# Substitutions at an antibody interface with an RsaL-like protein

The target is the RsaL-like HTH domain-containing protein from Pseudogulbenkiania sp.

Target sequence: MSDQHQHRRTLFVAGDMRALRRSMGLNQADFWGAVSITQSAGSRYESGRRTPQPILELVRLIHVEGIKLAQLQREHVLEEMREAA

Starting antibody Fv, with heavy and light chains each numbered sequentially: VH: DVQLQESGPSLVKPSQTLSLTCSVTGDSITSDSWSWIRKFPGNRLEYMGYVKHDGNIYYNPSLKSRISITRDTSKNQYYLDLNSVTTEDTATYYCANYGGEYWGQGTLVTVSA VL: DIVLTQSPATLSVTPGNSVSLSCRASQSVSDDLHWYQQKSHESPRLLIKFASQLESGIPSRFSGSGSGTDFTLSINSVETEDFGMYFCQQSLGKLVTFGGGTKLEIK

Predicted structure:
């Protein structure tokens, strides 16, 4: 487990999304956009609003554990659904 | 629509405890973090303290020996107690969420013999 | 304590002209600097979050800029409804503080 990974896990467990985001060098649009959340909603989560559990899980998977959305082949599935019509 | 409303006495005697209630409607009190802020004569604002959605509480160090903030999730309310007040505590008191999107109308509290 | 110093204390402007209000922090607050408007007999109203993010429902003539220690609130083409007090607030540390305010008044 890398020092960077452990540091991110520590910040996530503490619930400090702003510190987690800043530790990664990301602006709000990029950080929250990676979990399909608007910048304005993310700004509220960083300003004391409770982050819903599904969003916290996405933050954990994508930002802490490093799951990459490109690995999920979303465009292939959407293309197949369109062609089957 | 989220709405906040302060309630409590408008006049408090020196050395007594100032107790205020903020009633929150339109949202669960556990979904956000909540603050007490006061405005002195002369337009100076002071952030008194706040309770986070997870229950952690933070107080302005200048008030730490006198201030208590609590909440009651079943009533969807949170509270301010300020002990040992003096005339210098005369101010308009506001409740607000921590992010500042929602504010109560404010209540003037006068500390006078 | 992080001290926020607002200048000028009073700013007189003719409606239609543009203005800028300054807020300076005694130490870096990154972009954790927010702007509020308060009119007579009203509660504060959030205008700008995180130095430059316009709050929903706030007219686009308001904008914010800066980071670190020097911050500016700008109002393009001031309207009569804009007169009142303006406060900056920082939330970097656990102790949240406000600036002393700028009064925007009709010239």
């Amino acid at each position: 487990m890398s020092d960077q990974h452990q540091h991110r896990r520590t910040l996530f467990v503490a619930g400090d999304m702003r510190a987690l985001r800043r530790s990664m060098g990301l602006n709000q649009a990029d950080f929250w956009g990676a979990v399909s959340i608007t910048q304005s909603a993310g700004s509220r989560y960083e300003s004391g609003r409770r982050t819903p559990q599904p969003i916290l899980e996405l933050v954990r998977l994508i930002h802490v554990e490093g799951i990459k959305l490109a690995q999920l082949q979303r465009e292939h599935v959407l293309e197949e659904m369109r062609e089957a019509a | 629509d989220v709405q906040l409303q302060e309630s409590g006495p408008s006049l408090v005697k020196p050395s007594q405890t100032l107790s205020l209630t903020c009633s929150v409607t339109g949202d669960s009190i556990t979904s956000d973090s909540w603050s007490w802020i006061r405005k002195f004569p002369g337009n100076r604002l002071e952030y008194m303290g706040y309770v986070k959605h997870d229950g952690n509480i933070y107080y302005n160090p200048s008030l730490k020996s006198r201030i208590s903030i609590t909440r009651d999730t079943s009533k969807n309310q949170y509270y301010l107690d300020l002990n040992s007040v003096t005339t210098e505590d005369t101010a308009t008191y506001y409740c607000a969420n921590y992010g500042g999107e929602y504010w109560g109308q404010g209540t003037l509290v006068t500390v006078s013999a | 304590d992080i001290v926020l110093t607002q200048s000028p204390a009073t700013l007189s402007v003719t409606p239609g002209n543009s203005v800028s209000l300054s807020c300076r922090a005694s130490q870096s607050v990154s972009d954790d600097l927010h702007w509020y408007q308060q009119k007579s007999h009203e509660s504060p109203r959030l205008l700008i979050k995180f130095a430059s993010q316009l709050e929903s429902g706030i007219p686009s003539r308001f904008s914010g800029s800066g980071s670190g220690t020097d911050f500016t609130l700008s109002i393009n083409s001031v309207e009569t409804e804009d007169f009142g007090m303006y406060f900056c607030q920082q939330s970097l540390g656990k102790l949240v503080t406000f600036g002393g305010g700028t009064k925007l008044e009709i010239k």

All structures and binding changes here are computed rather than measured, reflecting a predictive model's assessment of each variant's interface.

## The heavy CDR3 loop

What does heavy Glu101Gln do to the starting design?

Prediction: The candidate is far less likely to bind, by the model. Heavy Glu101 forms a salt bridge with target Arg44, and glutamine keeps its shape without its charge. The model cannot place this candidate reliably, so there are no new contacts to explain the drop.

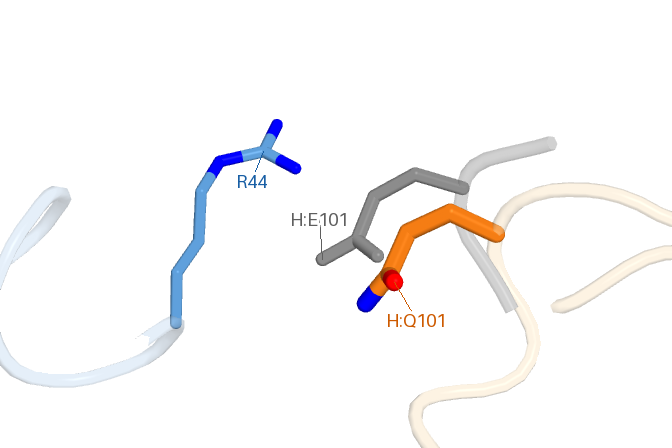
Heavy Glu101Gln beside target Arg44, with the old side chain gray, the new one orange and the target blue. These views use one predicted model apiece and draw its polar contacts as dashes; the text goes by what most predictions agree on, which may be fewer bonds.

What about heavy Glu101Tyr?

Prediction: This candidate is predicted to bind more tightly and becomes the parent, the design on which further substitutions are made. The salt bridge gives way to tyrosine packing against target Arg44, and heavy Tyr102 gains a hydrogen bond to that arginine. An aromatic ring suits arginine's flat, charged end, which may explain why tyrosine can replace the acid where glutamine cannot.

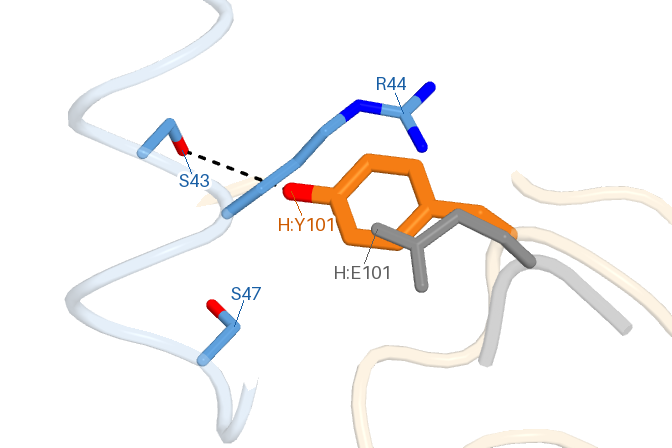
Heavy Glu101Tyr with target Ser43, Arg44 and Ser47.

How does heavy Gly99Asp compare with the parent?

Prediction: Predicted affinity is lower, so glycine stays. Its backbone hydrogen-bonds to the backbone of target Ser47. Aspartate makes other contacts with target Ser47 and Gly48, but that backbone pairing disappears. Heavy Tyr98 and light Lys49 also lose target Ser47, and heavy Tyr102 loses target Arg44, suggesting that a side chain here disturbs a close fit.

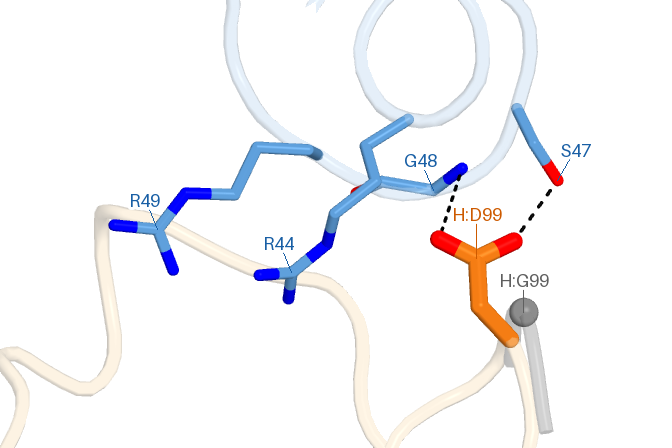
Heavy Gly99Asp with target Arg44, Ser47, Gly48 and Arg49.

## Heavy CDR1 and the CDR3 loops

What follows from heavy Asp27Tyr?

Prediction: Predicted affinity is about the same, and the parent is kept. Aspartate's salt bridge with target Arg49 is replaced by a hydrogen bond from tyrosine to target His7. The antibody sits differently on the target, however, so this says little about tyrosine in the original arrangement.

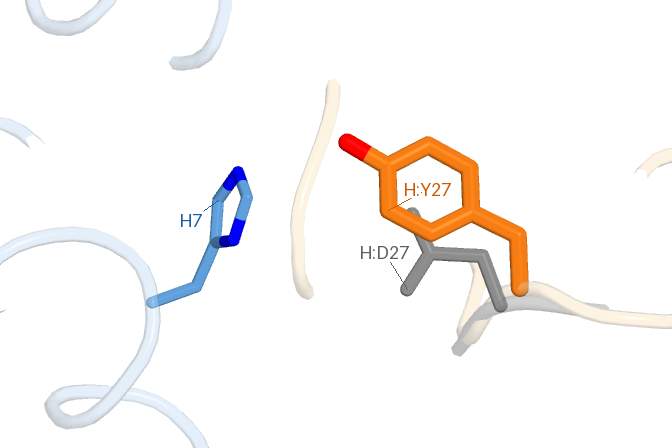
Heavy Asp27Tyr near target His7, with the parent laid onto the candidate's pose.

What happens when heavy Ser31Gln is paired with light Leu92Tyr?

Prediction: The pair is predicted to boost binding, and both substitutions carry forward. Heavy Gln31 keeps serine's backbone pairing with target Arg50. Light Tyr92 just brushes target Arg22, whereas leucine has no consistent contact. These small differences do not clearly explain the gain, and neither substitution can be credited alone.

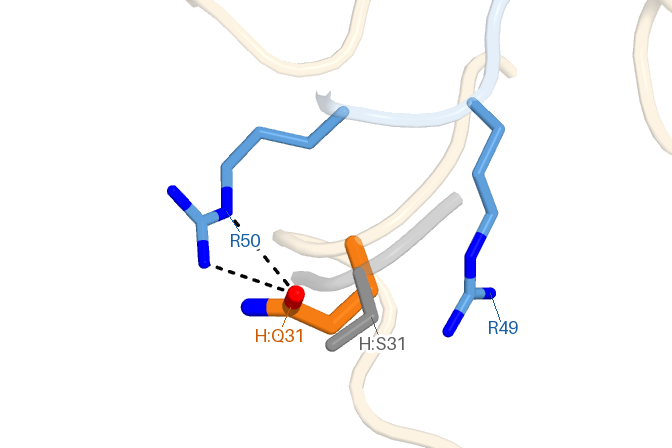
Heavy Ser31Gln with target Arg49 and Arg50.

How does heavy Tyr101Phe fare?

Prediction: The candidate is about as likely to bind, by the model, and tyrosine stays. Both rings rest against target Arg44, suggesting that the ring matters more than the hydroxyl. Elsewhere, light Asp31 gains a salt bridge with target Arg18, while light Lys49 loses its hydrogen bond to target Ser47.

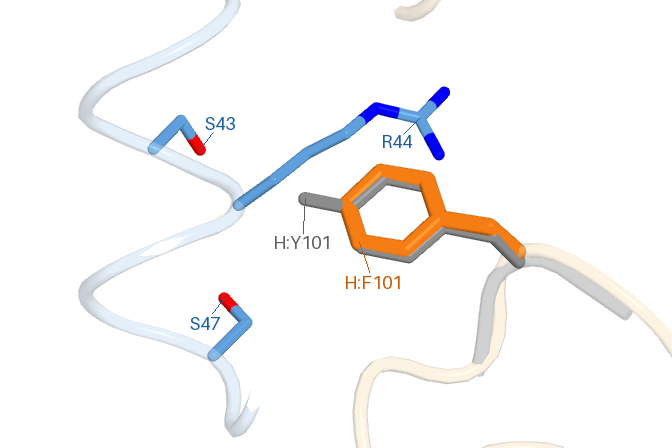
Heavy Tyr101Phe with target Ser43, Arg44 and Ser47.

## Light CDR2 and CDR1

What is the effect of light Glu55Asp?

Prediction: Predicted binding is essentially unchanged, and the parent stands. Glutamate only grazes target Arg44, and the shorter aspartate makes no lasting contact, so there seems little to lose.

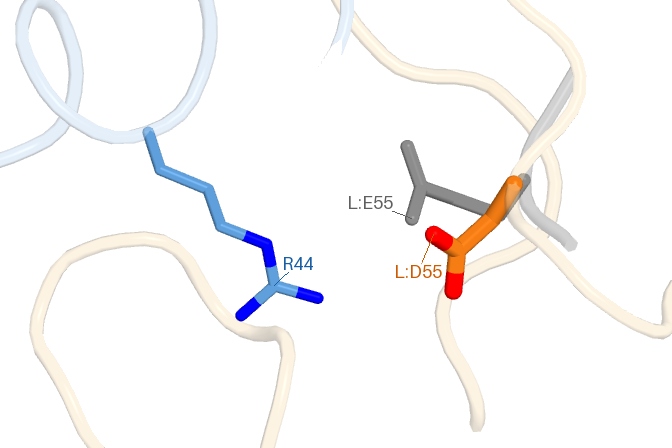
Light Glu55Asp with target Arg44.

What does light Phe50Ser do?

Prediction: The candidate is predicted to bind about as tightly and is not adopted. Phenylalanine lies against target Arg18, Ser43 and Glu46, while serine hydrogen-bonds to target Arg18. The polar contact may offset the lost packing.

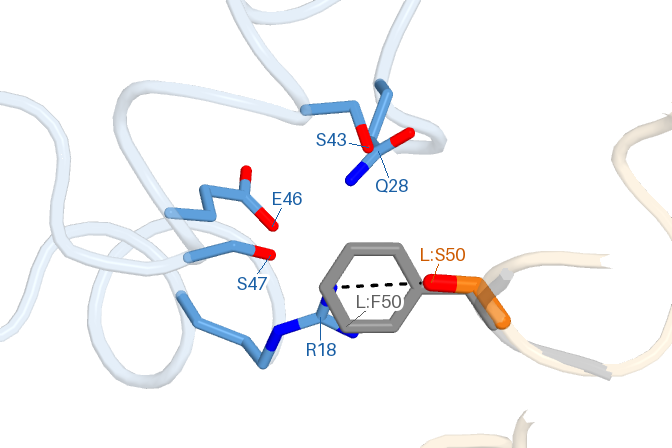
Light Phe50Ser with target Arg18, Gln28, Ser43, Glu46 and Ser47.

How does light Ser30Arg compare?

Prediction: Predicted affinity is higher, making this the new parent. Serine scarcely reaches target Arg22, whereas arginine packs against it, bringing like charges close. Arginines can stack, and the neighboring light Asp31 and Asp32 may ease the repulsion. The gain comes despite light Phe50 losing contact with target Arg18 and Glu46.

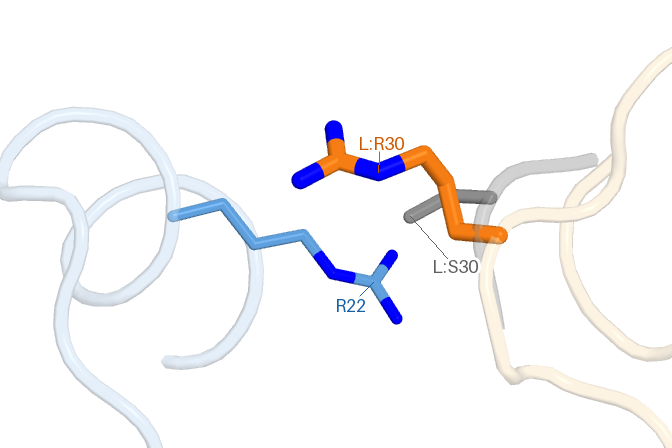
Light Ser30Arg with target Arg22.

## The loops around target Ser43 to Arg50

What happens with heavy Asp27Trp?

Prediction: The substitution is predicted to diminish binding sharply and is dropped. Tryptophan cannot reproduce aspartate's salt bridge with target Arg49. That loss is a plausible cause, but the modelled complex is too uncertain to show what the ring does.

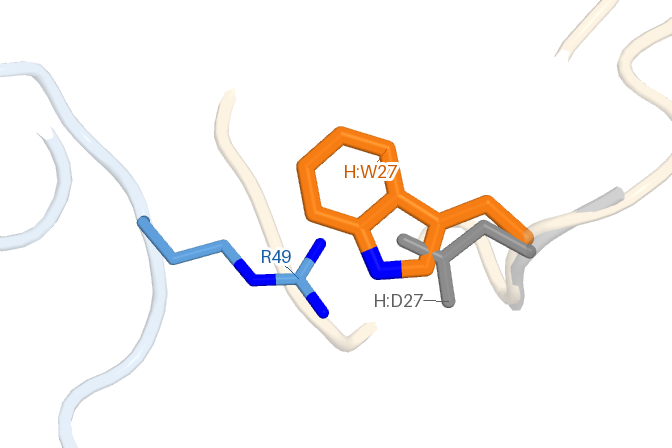
Heavy Asp27Trp near target Arg49, with the candidate laid onto the parent's pose.

What do heavy Ser33Gly and heavy Tyr101Trp do together?

Prediction: The candidate is predicted to bind more weakly, so neither is kept. Glycine preserves the backbone pairing with target Gly48 but loses serine's additional hydrogen bond and packing there. Tryptophan still lies against target Arg44 and also reaches Ser47. Hydrogen bonds vanish from heavy Gly99 and light Lys49 to target Ser47, and from heavy Tyr102 to target Arg44. The light chain's new contacts with target Arg18 and Gln39 apparently do not compensate. Either substitution could be responsible.

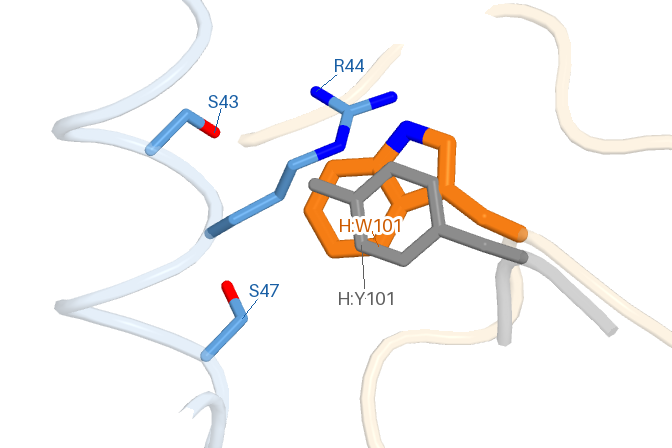
Heavy Tyr101Trp with target Ser43, Arg44 and Ser47.

How does heavy Asp27Phe fare alongside heavy Tyr101Phe?

Prediction: Predicted affinity is far lower, and the parent stays. In the parent, these positions supply a salt bridge to target Arg49 and packing against target Arg44; the candidate has no dependable placement. Since heavy Tyr101Phe alone makes little difference in an earlier parent, suspicion falls on heavy Asp27Phe, though it is not tested alone.

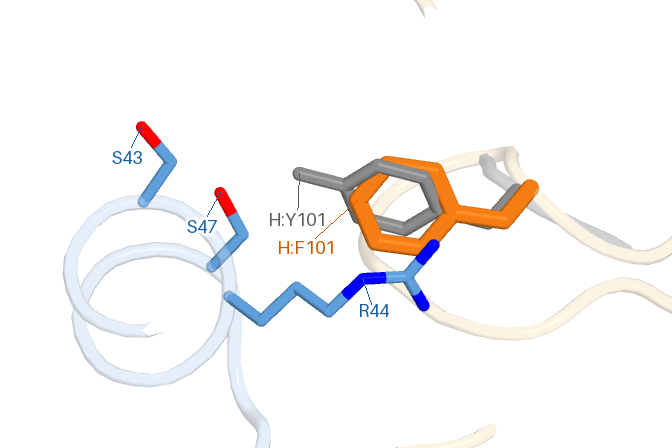
Heavy Tyr101Phe near target Ser43, Arg44 and Ser47, with the candidate laid onto the parent's pose.

What follows from combining heavy His53Arg with light Phe50Tyr?

Prediction: By the model, this candidate is much less likely to bind, and it is set aside. Like histidine, heavy Arg53 contacts target Arg50, but it puts a positive charge beside it. Light Tyr50 keeps target Ser43, trades Gln28 for Arg18 and hydrogen-bonds to Ser47. Heavy Tyr101 gains a hydrogen bond to target Ser43, yet heavy Gln31, Asp32 and Ser33 lose contacts with target Arg50, Arg49 and Gly48, respectively. Repulsion may unsettle heavy CDR1, although the substitutions' effects cannot be separated.

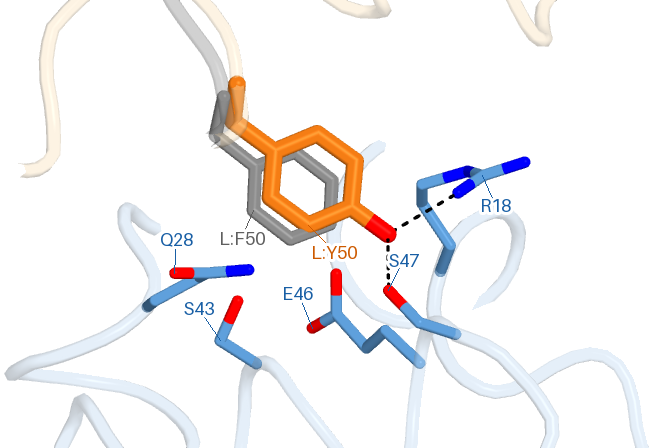
Light Phe50Tyr with target Arg18, Gln28, Ser43, Glu46 and Ser47.

What does heavy Asp27Tyr do in the current parent?

Prediction: This time the candidate is predicted to bind far more weakly, so aspartate remains. The salt bridge with target Arg49 becomes a hydrogen bond, heavy Asp32 loses its own bridge to that arginine, and light chain hydrogen bonds rearrange. Lost charge pairing probably drives the drop. The earlier neutral outcome involves another parent and an altered pose, which may mask this cost.

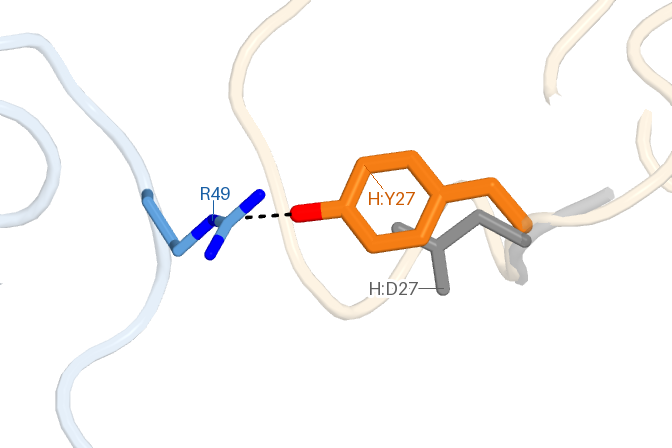
Heavy Asp27Tyr with target Arg49.

What is the effect of heavy Tyr102Trp?

Prediction: Predicted affinity holds roughly level, and tyrosine is retained. Its hydrogen bond to target Arg44 gives way to glancing contacts with target Arg44 and Arg49, so that bond alone appears dispensable.

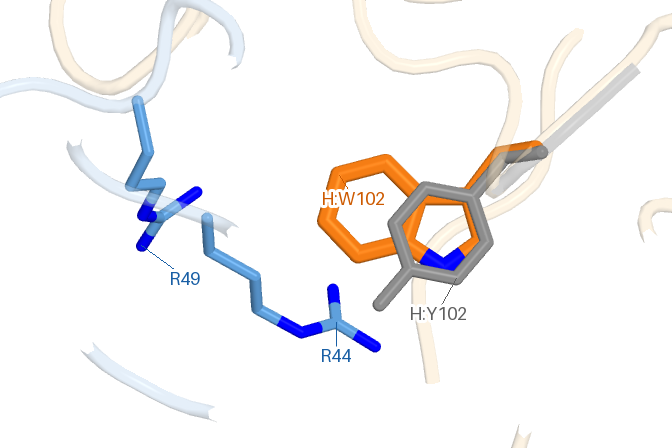
Heavy Tyr102Trp with target Arg44 and Arg49.

How does heavy Tyr101Lys fare?

Prediction: Lysine is predicted to diminish binding greatly and is not kept. Tyrosine's packing against target Arg44 is lost, and lysine finds no stable partner. Heavy Tyr102, light Lys49 and light Phe50 also lose contacts, although heavy Gln31 and light Gln53 gain hydrogen bonds. A flexible, positive side chain probably suits this arginine poorly, offering neither a ring nor an opposite charge.

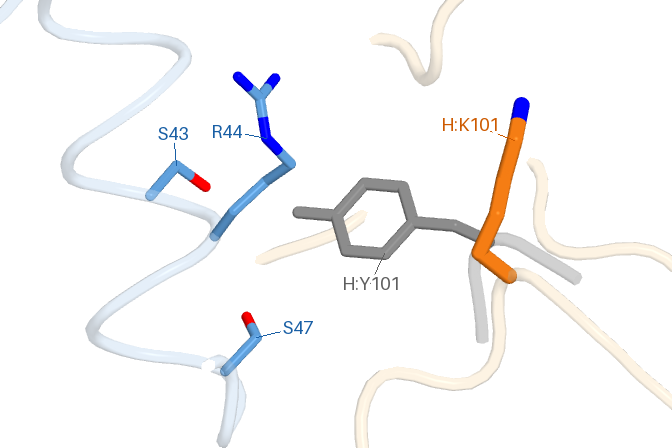
Heavy Tyr101Lys with target Ser43, Arg44 and Ser47.

What happens with heavy Lys52Tyr?

Prediction: The candidate is about as likely to bind as the parent, by the model, and is not adopted. Lysine skims target Gly48 and tyrosine packs against it, but the closer contact brings no evident benefit.

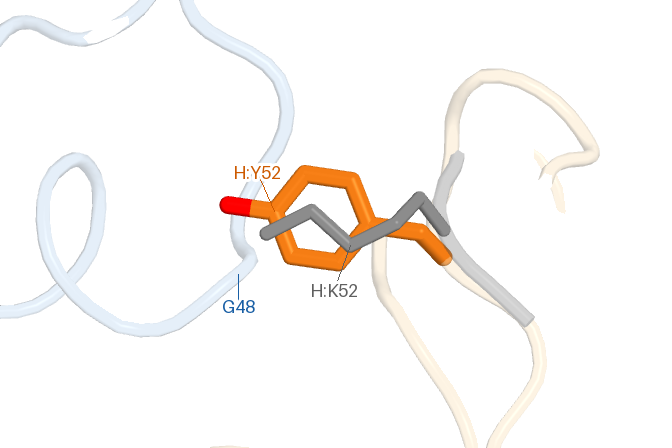
Heavy Lys52Tyr with target Gly48.

## The whole interface

The best design combines heavy Ser31Gln and Glu101Tyr with light Ser30Arg and Leu92Tyr. It is predicted to bind far more tightly than the starting antibody, and its interface is modelled with confidence.

Final sequence: VH: DVQLQESGPSLVKPSQTLSLTCSVTGDSITQDSWSWIRKFPGNRLEYMGYVKHDGNIYYNPSLKSRISITRDTSKNQYYLDLNSVTTEDTATYYCANYGGYYWGQGTLVTVSA VL: DIVLTQSPATLSVTPGNSVSLSCRASQSVRDDLHWYQQKSHESPRLLIKFASQLESGIPSRFSGSGSGTDFTLSINSVETEDFGMYFCQQSYGKLVTFGGGTKLEIK

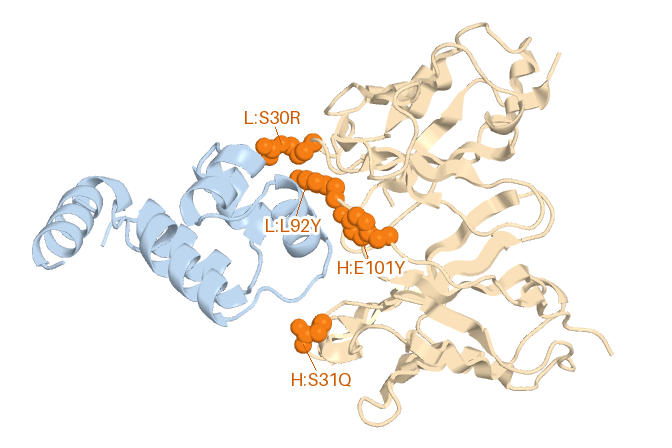
The final complex, with the target pale blue, the antibody pale orange and the substituted side chains as orange spheres.

The predictions favor meeting this arginine-rich site with acids and a well-placed ring. Heavy Asp27 and Asp32 pair with target Arg49, while light Asp31 and Asp32 serve the patch formed by target Arg18 and Arg22. Against target Arg44, heavy position 101 does best with tyrosine or phenylalanine.

Along target Ser47 to Arg50, the favored design makes backbone hydrogen bonds through the small heavy Gly99 and Ser33 and through heavy Gln31, whose benefit is seen only together with light Tyr92. Arginine is favored at light position 30, beside the antibody's own acids. Light positions 50 and 55 and heavy positions 52 and 102 tolerate the single substitutions tried.

The predictions argue against aromatics at heavy 27, aspartate at heavy 99, and glutamine or lysine at heavy 101. They also disfavor pairing heavy Ser33Gly with heavy Tyr101Trp, or heavy His53Arg with light Phe50Tyr.